Biochemist: What is the target, and which part of it is the site?

Structural biologist: It is a nonstructural protein from an unclassified member of the Microviridae, possibly just one domain of it. The site consists mostly of strands, with adjoining loops, and the binder is a 66-residue minibinder.

Biochemist: The target sequence is: MHNNIYIIYNVLSKRYGDVVAYPSDAFAARRLSEVYKDHPEHLKEMELCRIGSVSIETGVVTPHDPIRIDLDVDPDSPLSLNE

The starting binder is: SSLTIDYRRASDGTLKILLYLESPDLPEPRYNLFRLTPDGKSTHKPNPASDFASPDDFRRKAFADD

Computed backbone of the complex, before any changes:
């Protein structure tokens, strides 16, 4: 069992901010979208980036440079499914 | 198991991210520090539990290291 570690990058201020842990990229993307569902303009200013993972059993951390996670994927969209 | 995350921006713009893990499967807690520069370069260092008297001690030492 592991958690991925994410950071929120603000594209207007060009600064990394909040750090959160979630079990998967899909979970993290959904959670961020739900938190800002009433303020989509704020969400457009943010990039969700994964910076590593941690094993809950061993405490081993696997780091990497930030990887941007796509927030706009709609798995039920006909265009997304066919692309 | 519990994972605690804290973070603070250093004066040079580097983000320091602390991970503190406790688990019944571990003989002692695990302390980890990430540093992320404004240009997106990250470094990571695990720290032995014996270096710190407590999680608060870890936080103080990590955040004092500008």
């Amino acid at each position: 069992m592991h958690n991925n570690i994410y950071i929120i990058y603000n594209v207007l201020s060009k600064r990394y901010g909040d750090v959160v842990a979630y079990p998967s990229d899909a979970f993290a993307a959904r959670r961020l979208s739900e938190v800002y569902k009433d303020h989509p303009e704020h969400l457009k200013e943010m990039e969700l980036c994964r910076i590593g993972s941690v094993s809950i059993e061993t405490g081993v951390v696997t780091p990497h440079d930030p990887i941007r996670i796509d927030l706009d994927v709609d798995p039920d969209s006909p265009l997304s499914l066919n692309e | 198991s519990s994972l605690t995350i804290d973070y603070r921006r250093a004066s040079d713009g580097t983000l320091k991210i602390l991970l503190y893990l406790e688990s019944p499967d571990l003989p002692e807690p695990r302390y980890n520090l990430f540093r992320l520069t404004p240009d997106g370069k990250s470094t990571h260092k695990p720290n032995p539990a014996s270096d710190f008297a407590s999680p608060d001690d870890f936080r103080r030492k990590a955040f004092a290291d500008d």

How do they meet?

Structural biologist: The binder's first two strands lie against target I5, I7 and the stretch from R15 to A21. Its third and fourth strands and a loop cover target residues between I51 and P66. Every structure and outcome here is computed rather than measured.

Biochemist: The starting design is our first running best. Imagine a binder that differs from it only by I5→M/N32→L. How would its affinity compare?

Structural biologist: It is predicted to be far lower. Originally, binder I5 on the first strand rests against target V19, V20 and A21, while N32 on the third meets target V61. The variant cannot be placed reliably on the target, and either mutation could be responsible.

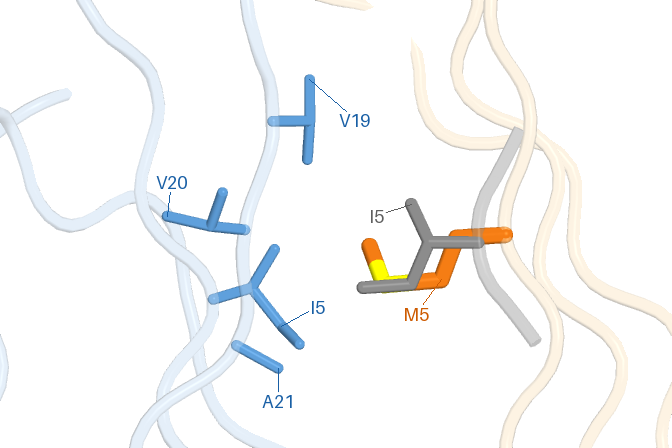
Binder I5→M overlaid on the earlier pose near target I5, V19, V20 and A21, with the old side chain gray, the new one orange and target residues blue. Here and below, any dashes link polar atoms that lie close in one sampled model; the discussion ignores those that don't recur across predictions.

Biochemist: How does L19→E stack up against the running best?

Structural biologist: Far behind it in predicted binding. Binder L19, on the second strand, contacts target I5, and with glutamate there is no trustworthy bound structure. The likely problem is the cost of stripping water from a charge to set it against a hydrophobic surface.

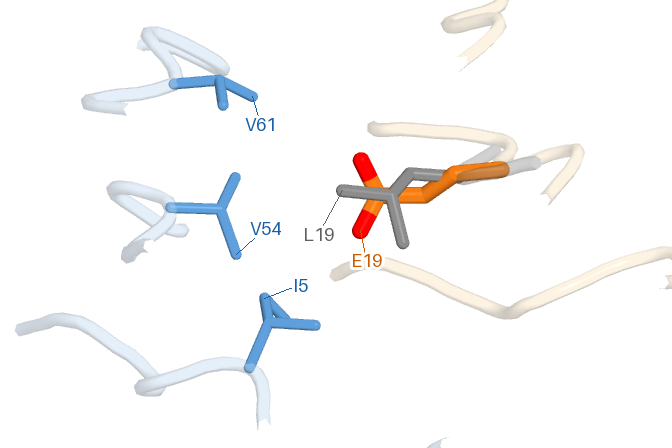
Binder L19→E overlaid on the earlier pose near target I5, V54 and V61.

Biochemist: Does the S42→M variant bind more tightly?

Structural biologist: Yes, it is predicted to. Binder S42, on the fourth strand, hydrogen-bonds to target D65 and the backbone of H64. Methionine gives up the side-chain bonds, keeps the backbone bond to D65, and settles against target I51 and H64. Covering nonpolar surface seems worth more here than a hydroxyl's exposed hydrogen bonds. This becomes the running best.

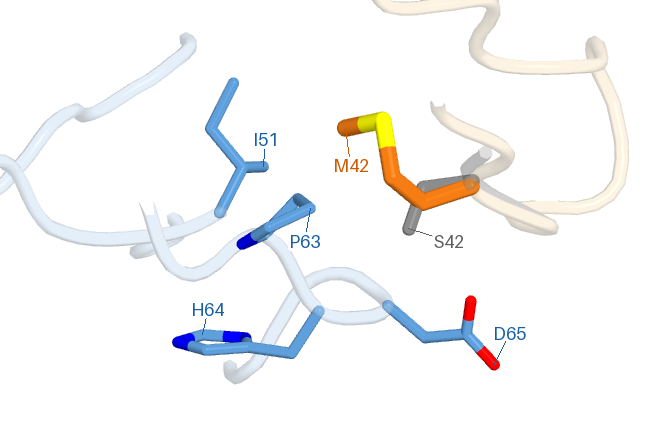
Binder S42→M with target I51, P63, H64 and D65.

Biochemist: Would you rate S1→Q/L19→Q positive, negative or null for affinity?

Structural biologist: Strongly negative, by prediction. Binder S1 only grazes target I56, and L19 now lightly brushes target I5 and V61, yet the variant has no dependable placement. I suspect position 19, since glutamate also fares badly there, but this trial cannot separate the two mutations.

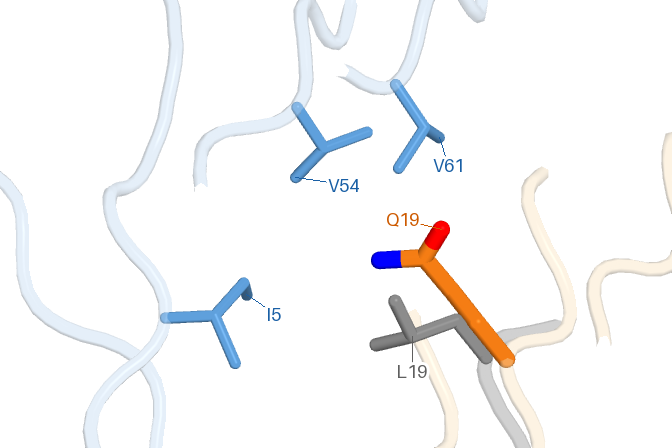
Binder L19→Q overlaid on the earlier pose near target I5, V54 and V61.

Biochemist: Suppose the only difference is D25→K. What happens to affinity?

Structural biologist: The predicted affinity is roughly unchanged. Binder D25 sits in a loop, just within reach of target E57, and lysine forms a salt bridge with that glutamate. An exposed ion pair competes with water, which may explain the lack of gain. D25 stays.

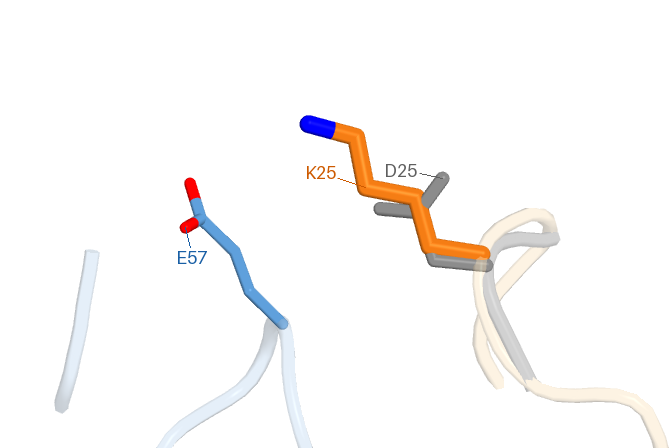
Binder D25→K with target E57.

Biochemist: Where does L15→G/R30→S stand against the running best?

Structural biologist: Well behind, the predictions say. Binder L15, on the second strand, leans on target Y16, whereas glycine makes no lasting contact. In the binder's loop, the change at 30 moves a hydrogen bond from the backbone of target T58 to that of G59. Binder Y7 also loses hold of target D18. Glycine removes hydrophobic cover and tends to destabilize strands, so it is a plausible, though unproven, cause.

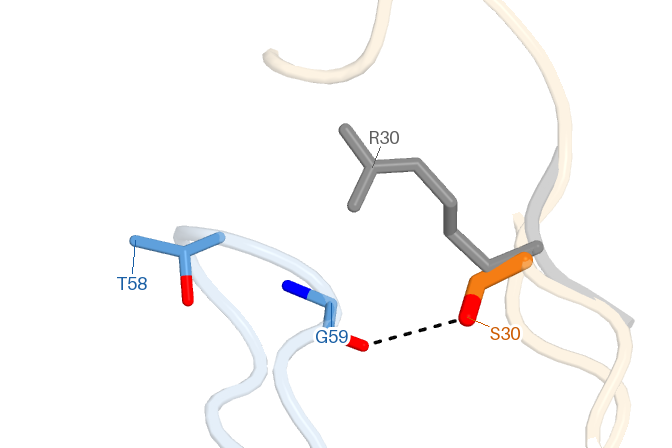
Binder R30→S with target T58 and G59.

Biochemist: Does Y7→K/P46→N give tighter binding?

Structural biologist: Yes, the computed binding is tighter. Binder Y7, on the first strand, hydrogen-bonds to target D18 and touches V19. Lysine forms a salt bridge with D18 and lies along G17, while binder H44 regains a contact with target V61. Position 46 has no stable contact with the target before or after, although removing proline could help the fourth strand. The charge pairing is an appealing explanation, but the credit is shared, and both mutations are carried forward.

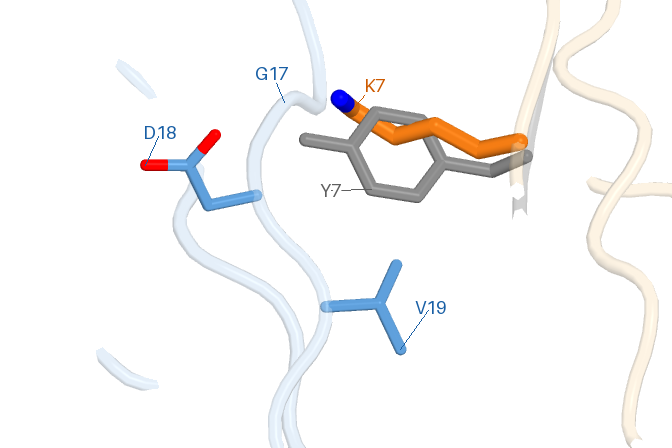
Binder Y7→K with target G17, D18 and V19.

Biochemist: How do you rate N32→A/F34→L?

Structural biologist: Most likely null for predicted affinity. Both lie on the binder's third strand. Alanine still meets target V61, as asparagine does. F34 spans target V61 and P63, while leucine reaches only P63, and binder L19 shifts from target I5 to V61. The rearrangements may cancel out. Neither mutation is kept.

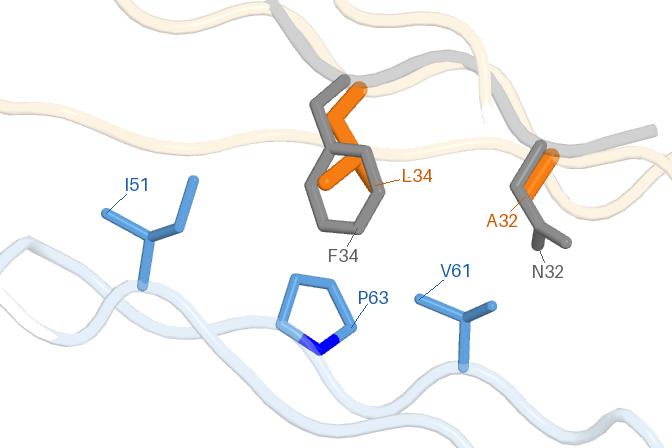
Binder F34→L and N32→A with target I51, V61 and P63.

Biochemist: Picture the running best with K7→H/L15→Y/L36→F. How would affinity compare?

Structural biologist: It is expected to be much lower. Histidine exchanges the salt bridge with target D18 for a hydrogen bond to the backbone of G17. Tyrosine at 15 keeps target Y16 and adds I7 and its own bond to G17. On the third strand, phenylalanine at 36 trades target P66 for I51. Binder R9 and M42 each lose a hydrogen bond. Three rings may crowd the strands, or the missing charge may matter, but no single cause is isolated.

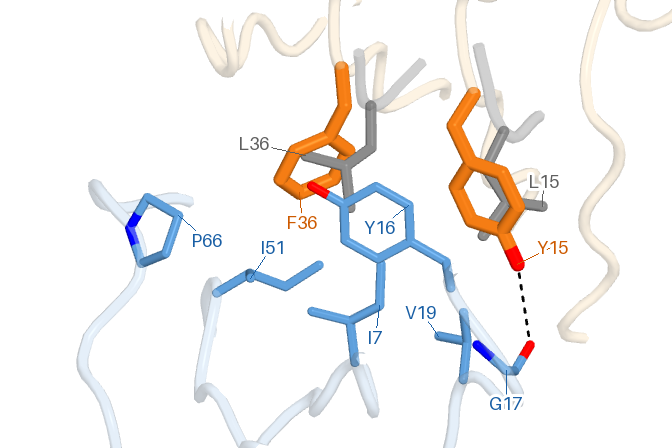
Binder L36→F and L15→Y with target I7, Y16, G17, V19, I51 and P66.

Biochemist: How does R9→E/L15→F/L26→I measure up?

Structural biologist: It comes out ahead in predicted binding. Binder R9, on the first strand, hydrogen-bonds to the backbone of target Y16 but sits beside R15, another positive charge. Glutamate gives up that bond and makes a salt bridge with R15. Phenylalanine at 15 covers target I7 as well as Y16. In the loop, isoleucine at 26 keeps target T58 and releases G59. Charge matching and broader hydrophobic cover could both help, though this trial cannot apportion the gain. All three join the running best.

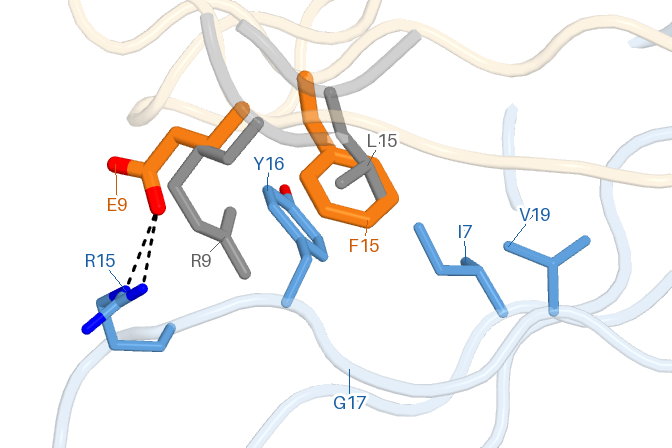
Binder L15→F and R9→E with target I7, R15, Y16, G17 and V19.

Biochemist: Does N32→A on its own bind the target more tightly?

Structural biologist: No, predicted binding is much weaker. Alanine still touches target V61, but binder H44 loses V61 and L21 loses target I56, while other contacts appear. Asparagine may support its neighbors, though the contacts do not fully explain the drop. The same mutation is tolerated alongside F34→L in the earlier design, so its effect appears to depend on context.

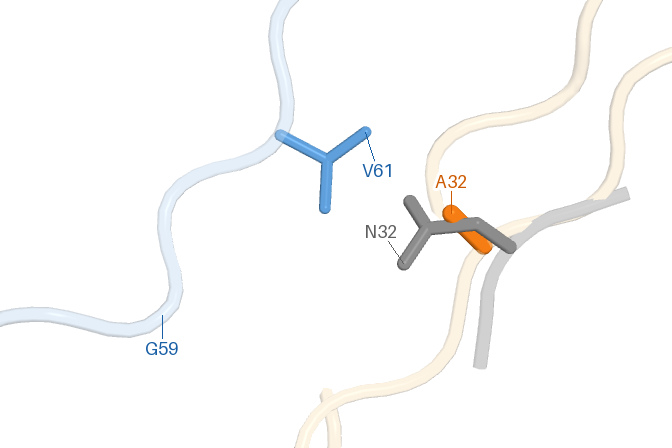
Binder N32→A with target G59 and V61.

Biochemist: Is F15→L/I26→L/N32→A positive, negative or null?

Structural biologist: Strongly negative in the predictions. Leucine at 15 keeps target Y16 but loses I7, leucine at 26 adds target G59, and A32 still meets target V61. Binder F34 and H44 lose target I51 and V61, respectively. Since N32→A alone causes a large predicted loss, this says little about the other two.

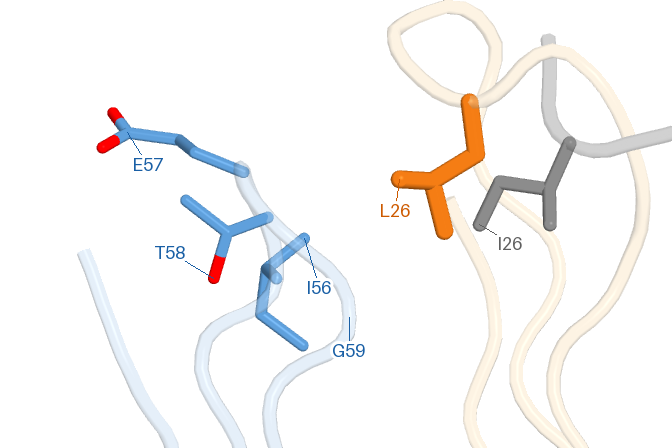
Binder I26→L with target I56, E57, T58 and G59.

Biochemist: Take a version differing only by L18→A. How would its affinity compare?

Structural biologist: The modelled affinity is comparable. Binder position 18 is on the second strand, but neither side chain consistently touches the target. Strand side chains alternate between faces, so it presumably points away while binder I17 and L19 face the site. L18 stays.

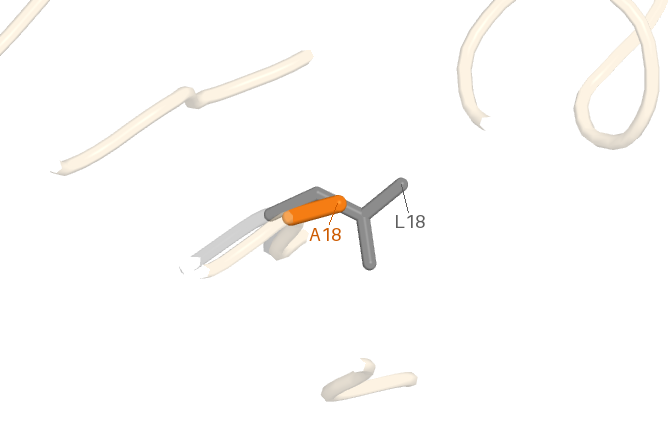
Binder L18→A, with no target residue close enough to be drawn.

Biochemist: How does I26→L alone fare against the running best?

Structural biologist: It falls far behind in predicted binding. Leucine keeps target T58 and adds G59, and binder R30 and M42 gain contacts too, so the contacts do not account for the loss. Isoleucine branches closer to the backbone and may hold the loop in a more suitable shape. In this background, the choice between two isomers matters greatly.

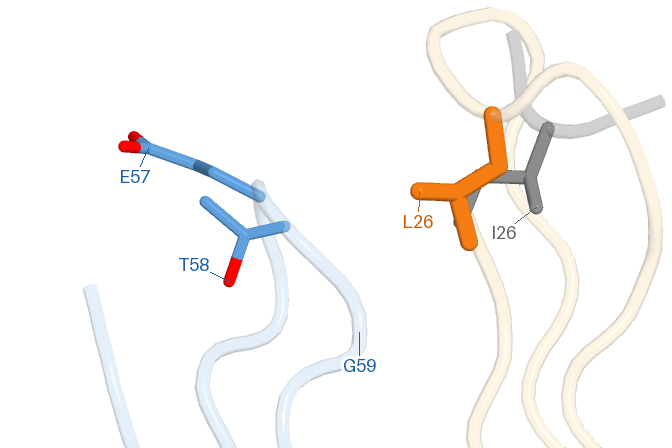
Binder I26→L with target E57, T58 and G59.

Biochemist: Does D25→K tighten binding in the current background?

Structural biologist: No, predicted binding is essentially unchanged. Neither residue at this binder loop position now holds a contact with the target, so the earlier salt bridge to target E57 does not form. Charge seems to matter little here, and D25 remains.

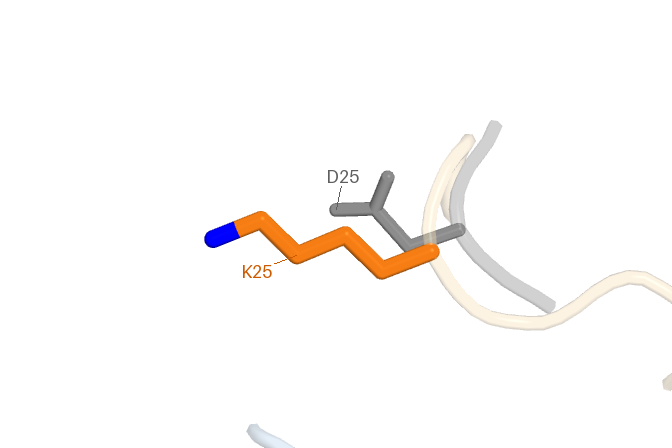
Binder D25→K, with no target residue close enough to be drawn.

Biochemist: What rating does F15→L/I26→L get?

Structural biologist: Strongly negative for computed affinity. Binder F15 spans target I7 and Y16, while leucine this time holds only I7. L26 again touches target T58 and G59, and binder F34 loses target I51. The ring appears better at covering both residues, but I26→L alone could account for the decline.

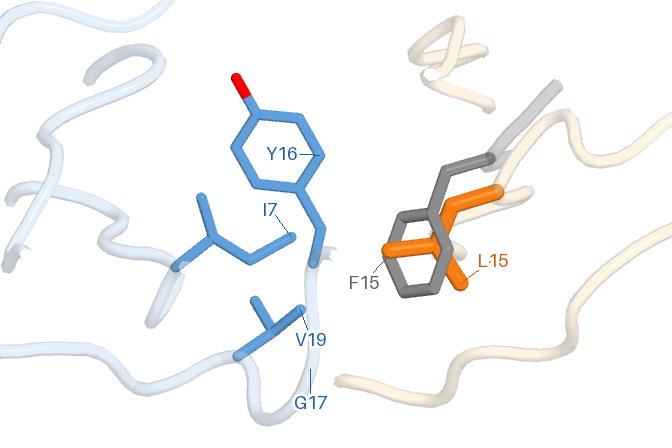
Binder F15→L with target I7, Y16, G17 and V19.

Biochemist: Imagine I5→A/F15→L/Y20→R. How would that affinity compare?

Structural biologist: It is predicted to be far lower. In the running best, binder I5 meets target V19, F15 covers target I7 and Y16, and Y20 on the second strand has no lasting contact. The variant's position on the target is too uncertain to interpret. Shrinking two hydrophobic side chains could be the cause, but an effect of the arginine cannot be excluded.

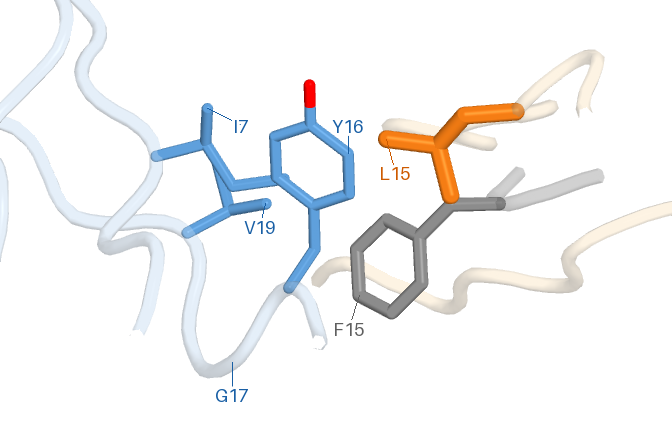
Binder F15→L with target I7, Y16, G17 and V19.

Biochemist: And how does I5→A by itself stack up?

Structural biologist: Far behind the running best, as modelled. Alanine still touches target V19, but binder L3 loses target V54 and K7 loses V19, despite new contacts elsewhere. Isoleucine's branched bulk probably fills the space and steadies the first strand. That fits the poor predicted showing of the variant with methionine here, although it carries a second mutation.

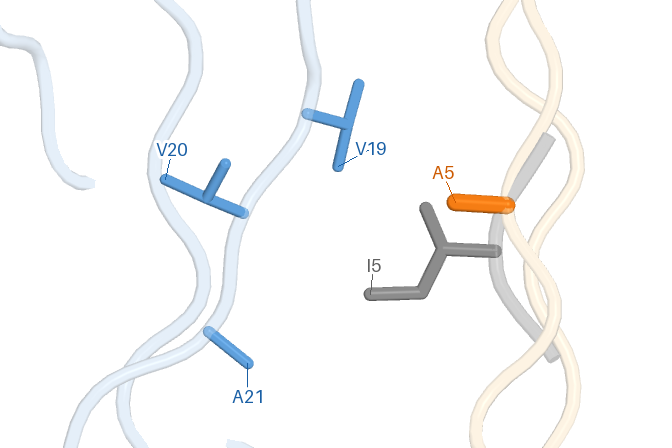
Binder I5→A with target V19, V20 and A21.

Biochemist: Which design is best overall?

Structural biologist: The one carrying Y7→K/R9→E/L15→F/L26→I/S42→M/P46→N. It is predicted to bind far better than the start, with a confidently modelled interface.

Its sequence is: SSLTIDKREASDGTFKILLYLESPDIPEPRYNLFRLTPDGKMTHKNNPASDFASPDDFRRKAFADD

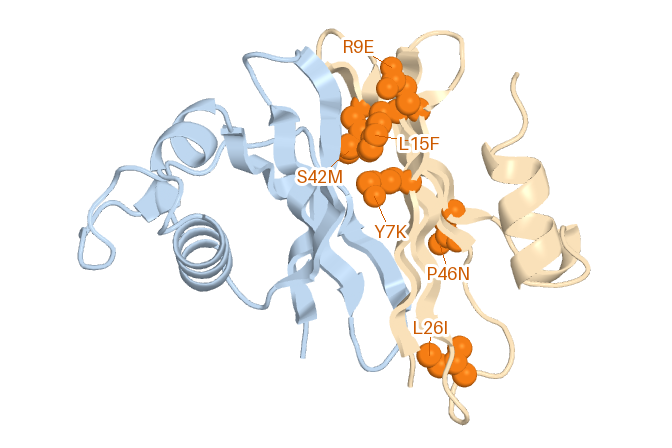
The final complex, with the target pale blue, the binder pale orange and side chains that differ from the start as orange spheres.

Biochemist: So what does this target want from a binder?

Structural biologist: The predictions favor a broad hydrophobic face. Binder I5 and I17 meet target V19, L19 meets target I5, and F15 and L36 cover target I7 and Y16. Binder F34, M42 and H44 share the patch formed by target I51, V61, P63 and P66. Single mutations give the clearest support for isoleucine at 5, leucine at 19, methionine at 42, isoleucine at 26 against target T58 and, in the final background, asparagine at 32 against target V61.

Complementary charges also appear favored, with binder E9 opposite target R15 and K7 beside target D18. Both arrive with other mutations, however, and K7's salt bridge is not evident in the final model. Binder positions 18 and 25 tolerate the substitutions tried.

The predictions argue against polar residues at binder position 19, alanine at 5 and, in the final design, alanine at 32 or leucine at 26. Variants with glycine at 15, or with rings introduced together at 7, 15 and 36, also fare poorly. Above all, they favor side chains whose shape suits the surface, since an extra contact or salt bridge need not improve predicted binding.